# A nanobody against mRNA interferase

Target, mRNA interferase: MIRRGEIYYADLSPVKGSEQGGIRPVLIIQNDIGNKFSPTVIVAAVTAKIQKAKLLTHVEVKSSKKGLNKNSVILLEQIRTIDKQRLTDRVTVLDKKVMKEVDNSLKISLSLVTF

Starting nanobody, numbered sequentially along the chain: EVQVVESGGGLVQPGGSLRLSCAASGFTFSTGIRFMAWYRQAPGNQHERVAIISSSGKARYRDSVKGRFTISRDNAKNTGYLQMNSLKSEDTAVYYCATIVDYEDSDDYGNDYWGQGTQVTVSS

This is the structural model for those sequences.
């Protein structure tokens, strides 16, 4: 079962313009009721281009032996609903500390805070 | 300098079978091939993914080929295969192998490398 906080490889193609595309890691940000019952999931794109991570909607994740093999940035402004069939292998699960940062960046990205 | 070469295409009658091979070489980095995929393009159409297989062997298929096509890979040889059975005229296309490789030194995820394609023609 797919769970919130898991990272999968997914095919994000096709895309337009500055959208993040290709087969790449994505973070599952959808609630687990949706993850269980919906044919779709909501994801945030992951990139290894850390020198461009300058937004409050970006969450950095360090590489690890059993996780992402590159220092990475989760792009909470690059969120997308995709069919579950676009997901392939599970990479890792983010810990609660990182997911708290993700939650805060989502609130900023979606204007759910007065900041 | 990753190189990808497809082989095994040809002319076949409807109901026939073909096995495509995809040989990948030029890997000088430790991560290897994370995914191998087969795409096809018929004239006037966009590329469409037919099948994909992860390094752990997890495979997914386009609905129109499920039960007829089987993707597999030999990780030791960096070689992938597409067994195509019960071929139909609508399977006529150029078939491309794509490999997705995540080098430690690469700028980003999802670096893909494509072959030049192999023609599959299913004629009545």
């Amino acid at each position: 079962m797919i769970r919130r906080g898991e990272i999968y490889y997914a095919d994000l193609s096709p895309v337009k313009g500055s959208e993040q595309g290709g087969i790449r890691p994505v973070l599952i940000i959808q609630n687990d009721i949706g993850n269980k019952f919906s044919p779709t999931v909501i994801v945030a794109a992951v990139t290894a281009k850390i020198q461009k991570a300058k937004l409050l909607t970006h969450v950095e994740v360090k590489s690890s032996k059993k996780g992402l093999n590159k220092n990475s940035v989760i792009l909470l402004e690059q969120i997308r609903t995709i069919d579950k069939q676009r997901l392939t292998d599970r990479v890792t699960v983010l810990d609660k500390k990182v997911m708290k940062e993700v939650d805060n960046s989502l609130k900023i990205s979606l204007s759910l805070v007065t900041f | 300098e990753v190189q990808v070469v497809e082989s095994g295409g040809g002319l076949v009658q409807p109901g026939g079978s073909l096995r495509l091979s995809c040989a990948a070489s030029g890997f000088t980095f430790s991560t290897g091939i994370r995914f191998m995929a087969w795409y096809r393009q018929a004239p006037g159409n966009q590329h469409e993914r037919v099948a994909i297989i992860s390094s752990s062997g997890k495979a997914r298929y386009r609905d129109s080929v499920k039960g007829r096509f089987t993707i597999s890979r030999d990780n030791a040889k960096n070689t992938g295969y597409l067994q195509m059975n019960s071929l139909k005229s609508e399977d006529t296309a150029v078939y491309y192998c794509a490999t997705i490789v995540d080098y430690e030194d690469s700028d980003d995820y999802g670096n893909d490398y494509w072959g030049q394609g192999t023609q599959v023609t299913v004629s009545s």

All structures and binding effects described here are computed predictions, not measurements.

## Trial 1: D102N and D108N

Two acids in the binder's CDR3 loop become amides. Asp102 hydrogen-bonds to target Tyr9, while Asp108 forms a salt bridge with target Arg24, bonds to Thr47 and the Ala48 backbone, and rests against Lys49. Introduced into the starting design, the edits produce a predicted loss in binding, so that design remains the parent. No reliable pose emerges. Losing the salt bridge may matter, but the two effects cannot be separated.

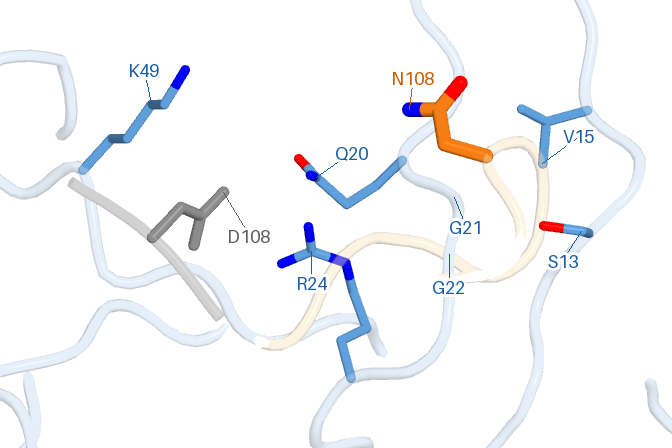
D108N overlaid on the earlier pose near target Arg24 and Lys49, with the old side chain gray, the new orange and target residues blue. The close-ups each come from a single predicted structure, whose polar contacts are dashed; the description keeps to bonds found in a majority of the models.

## Trial 2: Y109F

Binder Tyr109 lies against target Pro25, Thr47, Ala48, Leu68 and Lys70, hydrogen-bonding to Ser72 and the Lys70 backbone. With Y109F, predicted binding deteriorates relative to the parent. The variant cannot be placed with confidence, but since only the hydroxyl is removed, its hydrogen bonding probably matters.

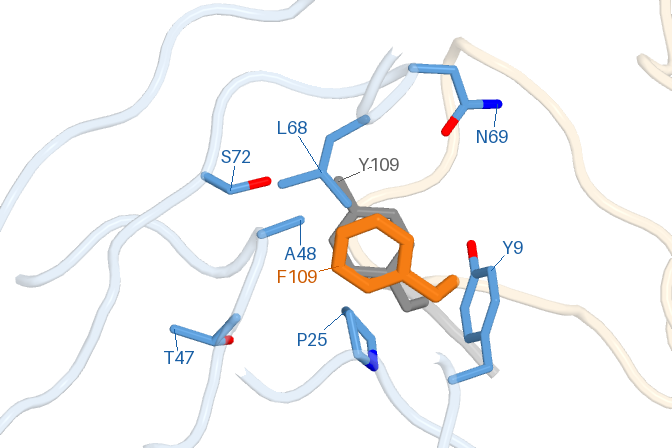
Y109F among target Pro25, Thr47, Ala48 and Ser72.

## Trial 3: Y103S and G110F

Binder Tyr103 bonds through its backbone to target Lys70, and Gly110 only grazes target Ile23. If the binder undergoes both edits, its complex is predicted to form far more readily, and this variant becomes the parent.

Ser103 keeps the backbone bond, while Phe110 settles against target Tyr9 and Ile23. Elsewhere, binder Asp105 gains a bond to Lys70 and Ser106 loses one, and binder Arg34 and Asp102 give up contacts with Tyr9. Covering nonpolar surface with the new ring likely helps, though Y103S may also contribute.

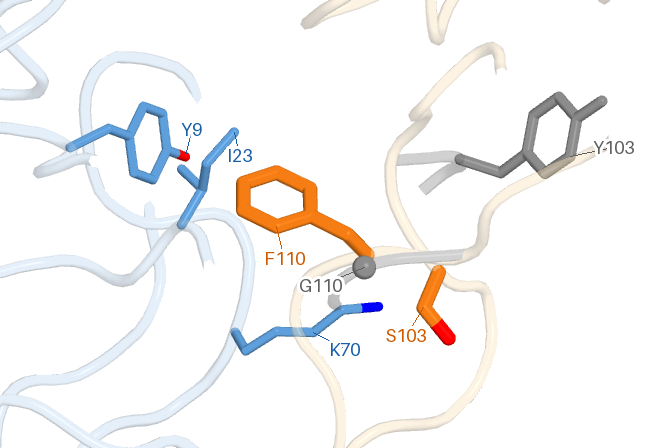
G110F and Y103S near target Tyr9, Ile23 and Lys70, with the old binder overlaid on the new pose.

## Trial 4: Y109E

Binder Tyr109 now touches target Pro25, Thr47, Ala48 and Lys70, bonding to Ser72 and the Ala48 backbone. In this parent, Y109E produces a large loss in predicted binding. No dependable pose results. A short carboxylate presumably fills the site poorly, and it cannot donate hydrogen bonds.

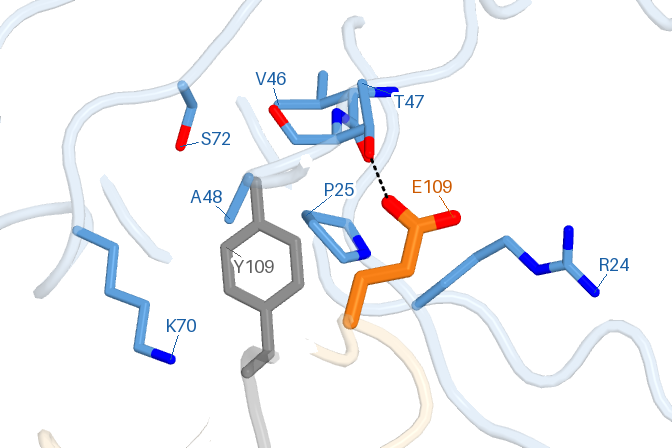
Y109E beside target Pro25, Ala48, Lys70 and Ser72.

## Trial 5: D107E

This edit lengthens binder Asp107, which leans on target Ile50. Predicted binding persists essentially unchanged, and the parent is retained. Glu107 reaches target Lys49 as well as Ile50, but the extra contact brings no evident benefit.

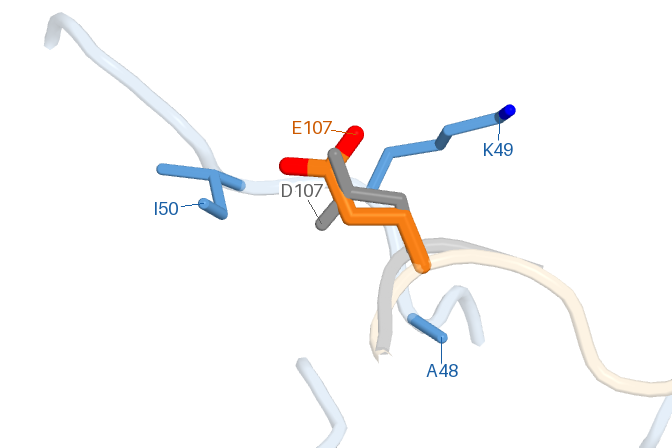
D107E near target Ala48, Lys49 and Ile50.

## Trial 6: F110M

Binder Phe110 covers target Tyr9 and Ile23. If it becomes methionine, the complex is expected to form less readily. Met110 touches only Tyr9, although binder Phe35 adds a contact with target Asp89. A broad, rigid ring seems to span Tyr9 and Ile23 better than a flexible chain does.

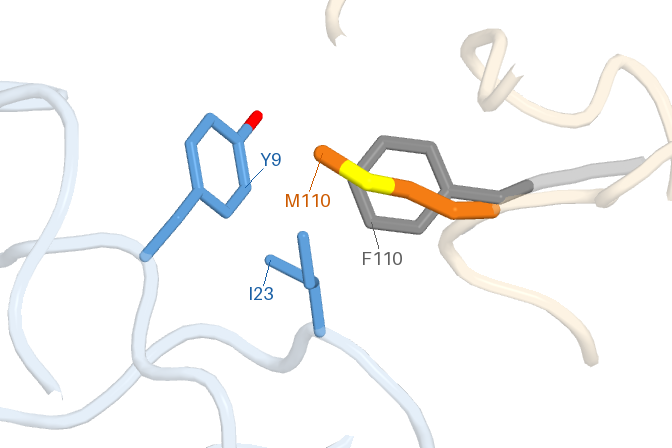
F110M against target Tyr9 and Ile23.

## Trial 7: S56H and D107W

Binder Ser56, in CDR2, hydrogen-bonds to target Asp89, and Asp107 touches target Ile50. Enlarging both produces a computed loss in binding. His56 makes no lasting contact, Trp107 lies against target Lys49, and binder Phe35 and Lys58 lose contacts with target Thr88. New bonds from the framework to target Asp11 and Gln85 apparently fail to compensate, though neither edit can be blamed alone.

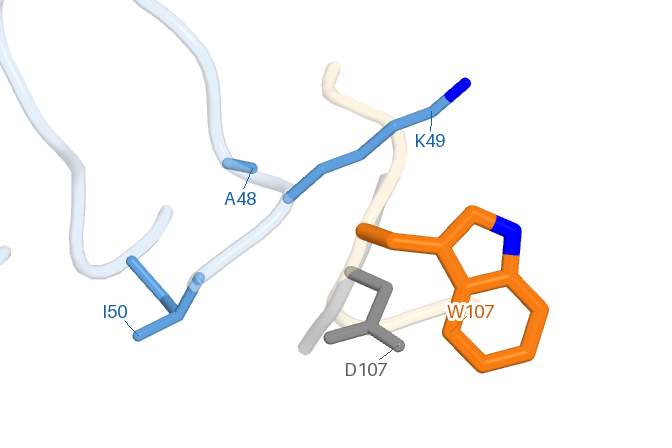
D107W near target Ala48, Lys49 and Ile50.

## Trial 8: F35V and D107Q

Binder Phe35, in CDR1, contacts target Tyr9, Ile23 and Thr88, while Asp107 meets target Ile50. With these edits, predicted binding deteriorates sharply. There is no trustworthy pose to inspect. Valine is probably too small to replace the ring, but removing the charge at 107 could also cost something.

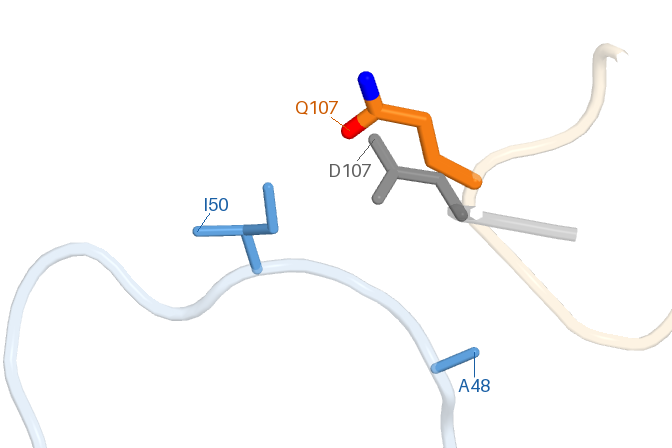
D107Q beside target Ala48 and Ile50.

## Trial 9: D108E

In the present parent, binder Asp108 only brushes target Ala48, Lys49 and Lys70. If it is lengthened to glutamate, the complex is predicted to form more readily, and the edit is carried forward. Glu108 makes a salt bridge with Lys49, suggesting that one extra methylene brings the charge within reach. Binder Asp107 also gains contact with Lys49, and the Tyr109 backbone bonds to target Asn69.

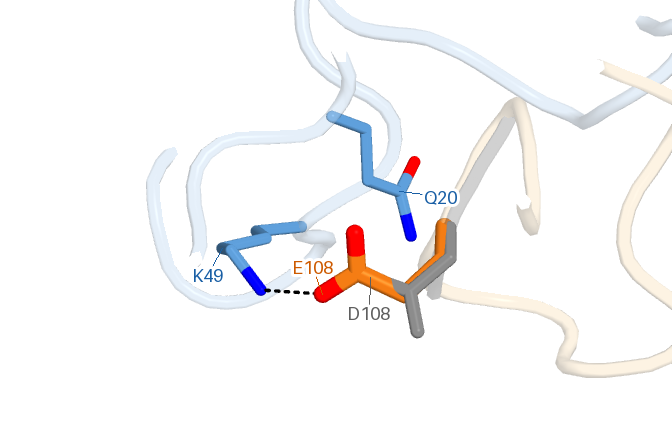
D108E with target Gln20 and Lys49.

## Trial 10: S54E and Y109F

Binder Ser54 hydrogen-bonds to target Asp89, and Tyr109 bonds to target Ser72, Asn69 and the backbones of Thr47 and Ala48. Together the edits produce a large predicted loss in binding. The pose shifts, with Glu54 close to the like-charged Asp89 and binder Ser56 no longer bonded to it. Phe109 still packs but makes no hydrogen bonds. Charge repulsion probably compounds the loss of the hydroxyl.

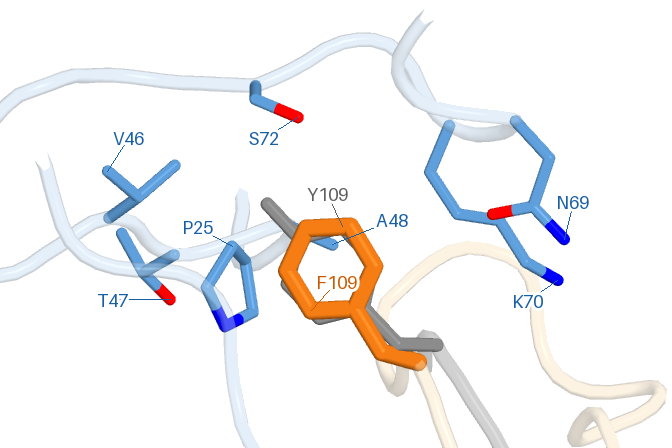
Y109F among target Pro25, Val46, Thr47, Ala48 and Ser72.

## Trial 11: R34L and R60T

Binder Arg34 skims target Tyr9 and Asn69. Binder Arg60 forms a salt bridge with target Asp11, bonds to the Gln85 backbone and lies against the like-charged Arg86. With both replaced, modelled binding deteriorates greatly. The pose is uncertain; Arg60 has more contacts to lose and is the likelier cause, though it is not tested alone.

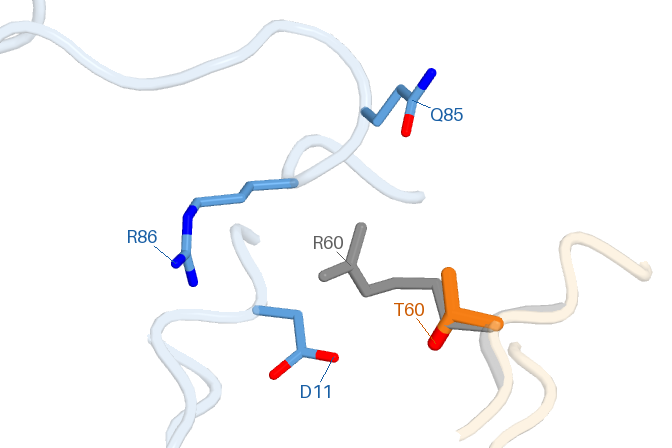
R60T overlaid on the earlier pose near target Asp11, Gln85 and Arg86.

## Trial 12: S54V and D105I

Binder Ser54 bonds to target Asp89, while Asp105 has only marginal contact with target Lys70. If both become nonpolar, the complex is expected to form less readily. In a shifted pose, the Ile105 backbone bonds to Lys70 and Val54 touches Asp89, but the hydrogen bonds from binder positions 54 and 56 disappear. Depriving that carboxylate of its partners may explain the loss, although D105I could share responsibility.

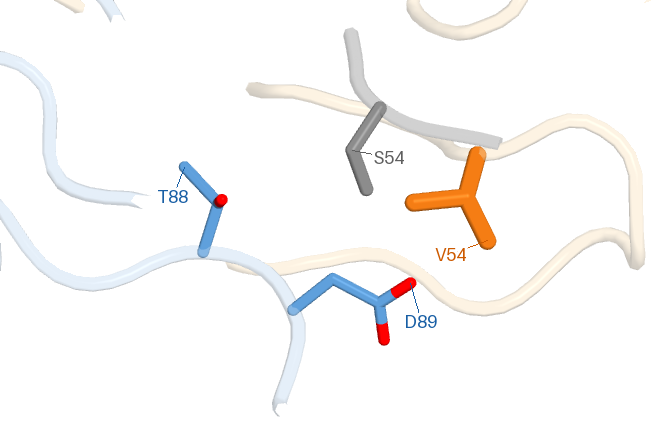
S54V beside target Thr88 and Asp89.

## Trial 13: S55L and D112E

Binder Ser55 hydrogen-bonds to target Asp89, whereas Asp112 has no stable contact with the target. Introduced into the parent, the edits produce a predicted gain in binding, and both are kept. Leu55 bonds to Asp89 through its backbone, and Glu112 stays clear of the target. These contacts do not explain the gain.

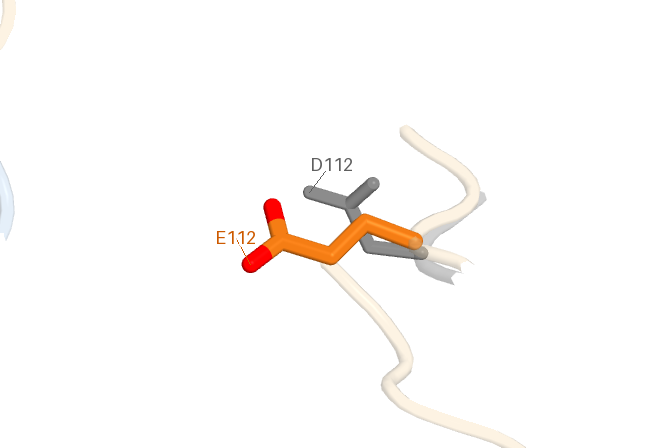
D112E, with no target residue close enough to draw.

## Trial 14: I33V

This edit trims binder Ile33, a CDR1 residue with no persistent target contact. Computed binding stays about the same, and the parent stands. Val33 makes no steady contact either, which fits a position outside the interface.

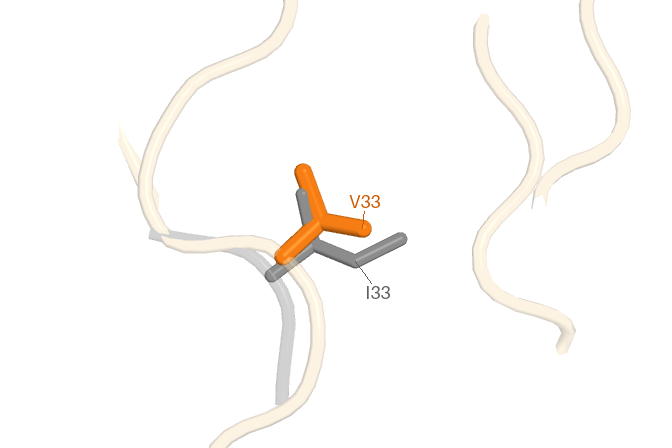
I33V, with no target residue within drawing distance.

## Trial 15: E108D and F110G

Binder Glu108 pairs with target Lys49, and Phe110 covers target Tyr9 and Ile23. If both revert to their starting identities, the complex is predicted to form far less readily. Asp108 recovers its original contacts, including the salt bridge to target Arg24, but Gly110 scarcely reaches Ile23. The restored polar bonds apparently cannot replace the ring and the Lys49 pairing, even with binder Ser103 still present.

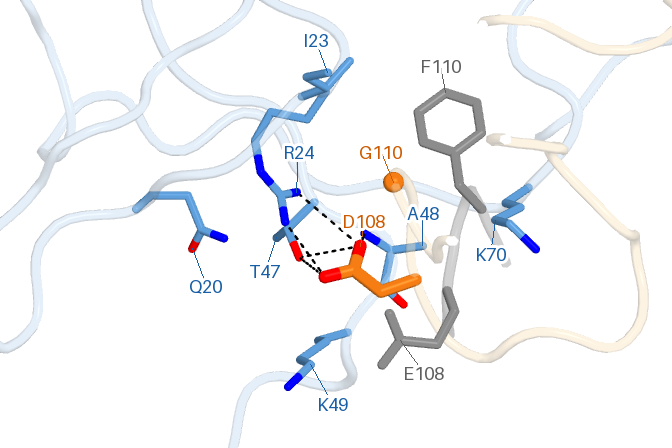
E108D and F110G near target Ile23, Arg24, Thr47 and Lys49.

## Trial 16: F35G and Y109F

Binder Phe35 rests on target Tyr9, Ile23 and Thr88, and Tyr109 bonds to target Thr47, Ala48 and Ser72. The two edits produce a large loss in modelled binding. Gly35 has no steady contact, and Phe109 occupies its site without hydrogen bonds. Both losses plausibly contribute, in keeping with trials 2 and 8.

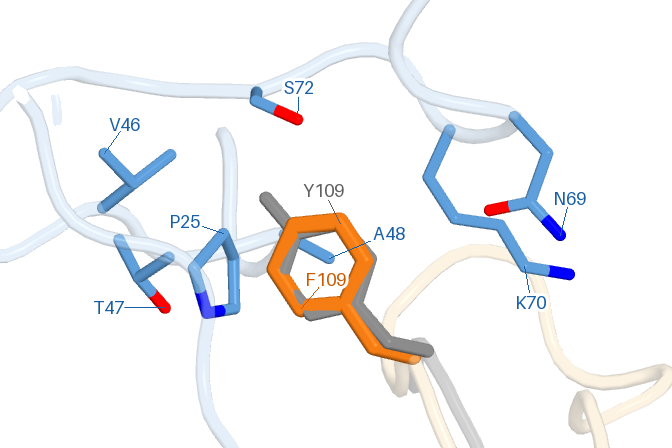
Y109F surrounded by target Pro25, Val46, Thr47, Lys70 and Ser72.

## Trial 17: Y109R

Binder Tyr109 sits against target Pro25, Thr47, Ala48 and Lys70 and bonds to Ser72. With arginine there, predicted binding remains roughly level, and the parent keeps its tyrosine. Arg109 packs against target Pro25 and Asn69 and hydrogen-bonds to Asn69 and Ser72. Unlike phenylalanine or glutamate, it offers a hydrogen-bond donor at the end of a long side chain, which may be why it is tolerated.

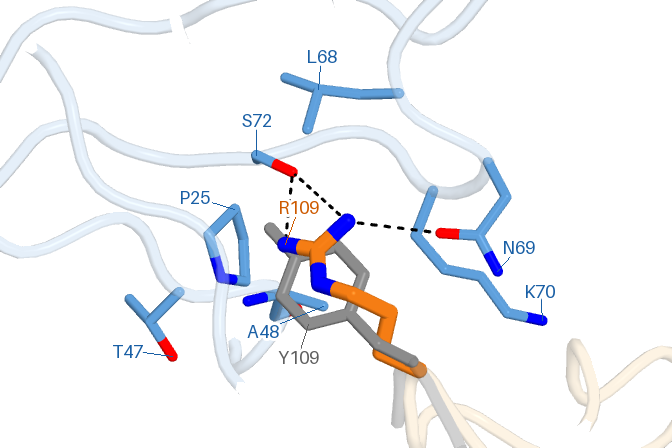
Y109R near target Pro25, Asn69 and Ser72.

## Trial 18: Y109F and F110G

Binder Tyr109 bonds to target Ser72 and the Thr47 and Ala48 backbones, while Phe110 lies on target Tyr9 and Ile23. If the binder undergoes both edits, its complex is expected to form far less readily. Phe109 keeps its packing but loses those bonds, and Gly110 hardly meets the target. Renewed contacts from binder Ile100 to Ile23 and Asp102 to Tyr9 seem inadequate substitutes.

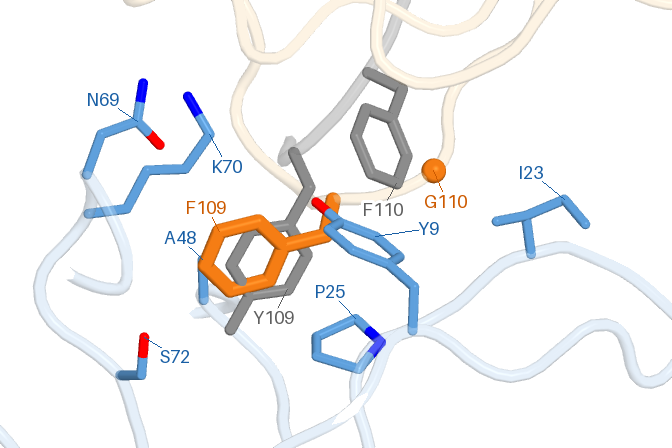
Y109F and F110G with target Tyr9, Ile23, Pro25 and Ser72.

## The best design and what the target wants

The best design comes from trial 13. It carries S55L, Y103S, D108E, G110F and D112E, and is predicted to bind far better than the starting nanobody.

Final sequence: EVQVVESGGGLVQPGGSLRLSCAASGFTFSTGIRFMAWYRQAPGNQHERVAIISLSGKARYRDSVKGRFTISRDNAKNTGYLQMNSLKSEDTAVYYCATIVDSEDSDEYFNEYWGQGTQVTVSS

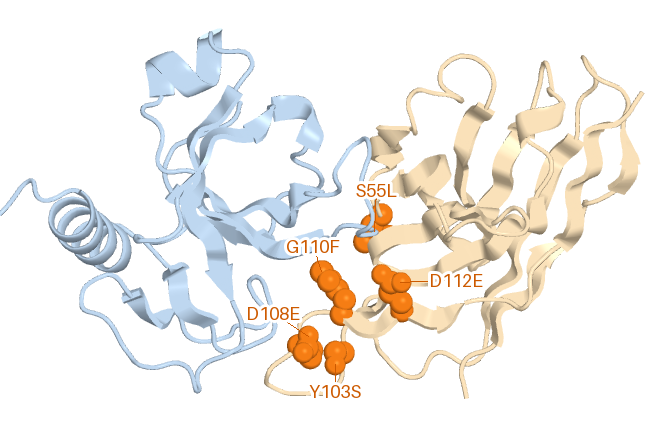
The final complex, with the target pale blue, the binder pale orange and side chains that differ from the start as orange spheres.

The predictions favor aromatic cover over target Tyr9 and Ile23, supplied by binder Phe110 and, judging from paired edits, Phe35. At binder position 109 they favor a long side chain that packs against target Pro25 and donates a hydrogen bond near Ser72; tyrosine and arginine serve about equally. At position 108, glutamate reaches target Lys49 and is preferred to aspartate once Phe110 is present.

Paired edits also suggest keeping small hydroxyl side chains at binder positions 54 and 56, facing target Asp89, and arginine at 60, facing target Asp11. Conservative changes at binder positions 33 and 107 make little predicted difference. The changes to avoid are removing the ring at 110 or placing phenylalanine or an acid at 109 and, less certainly, shrinking Phe35 or bringing an acidic or nonpolar side chain to position 54.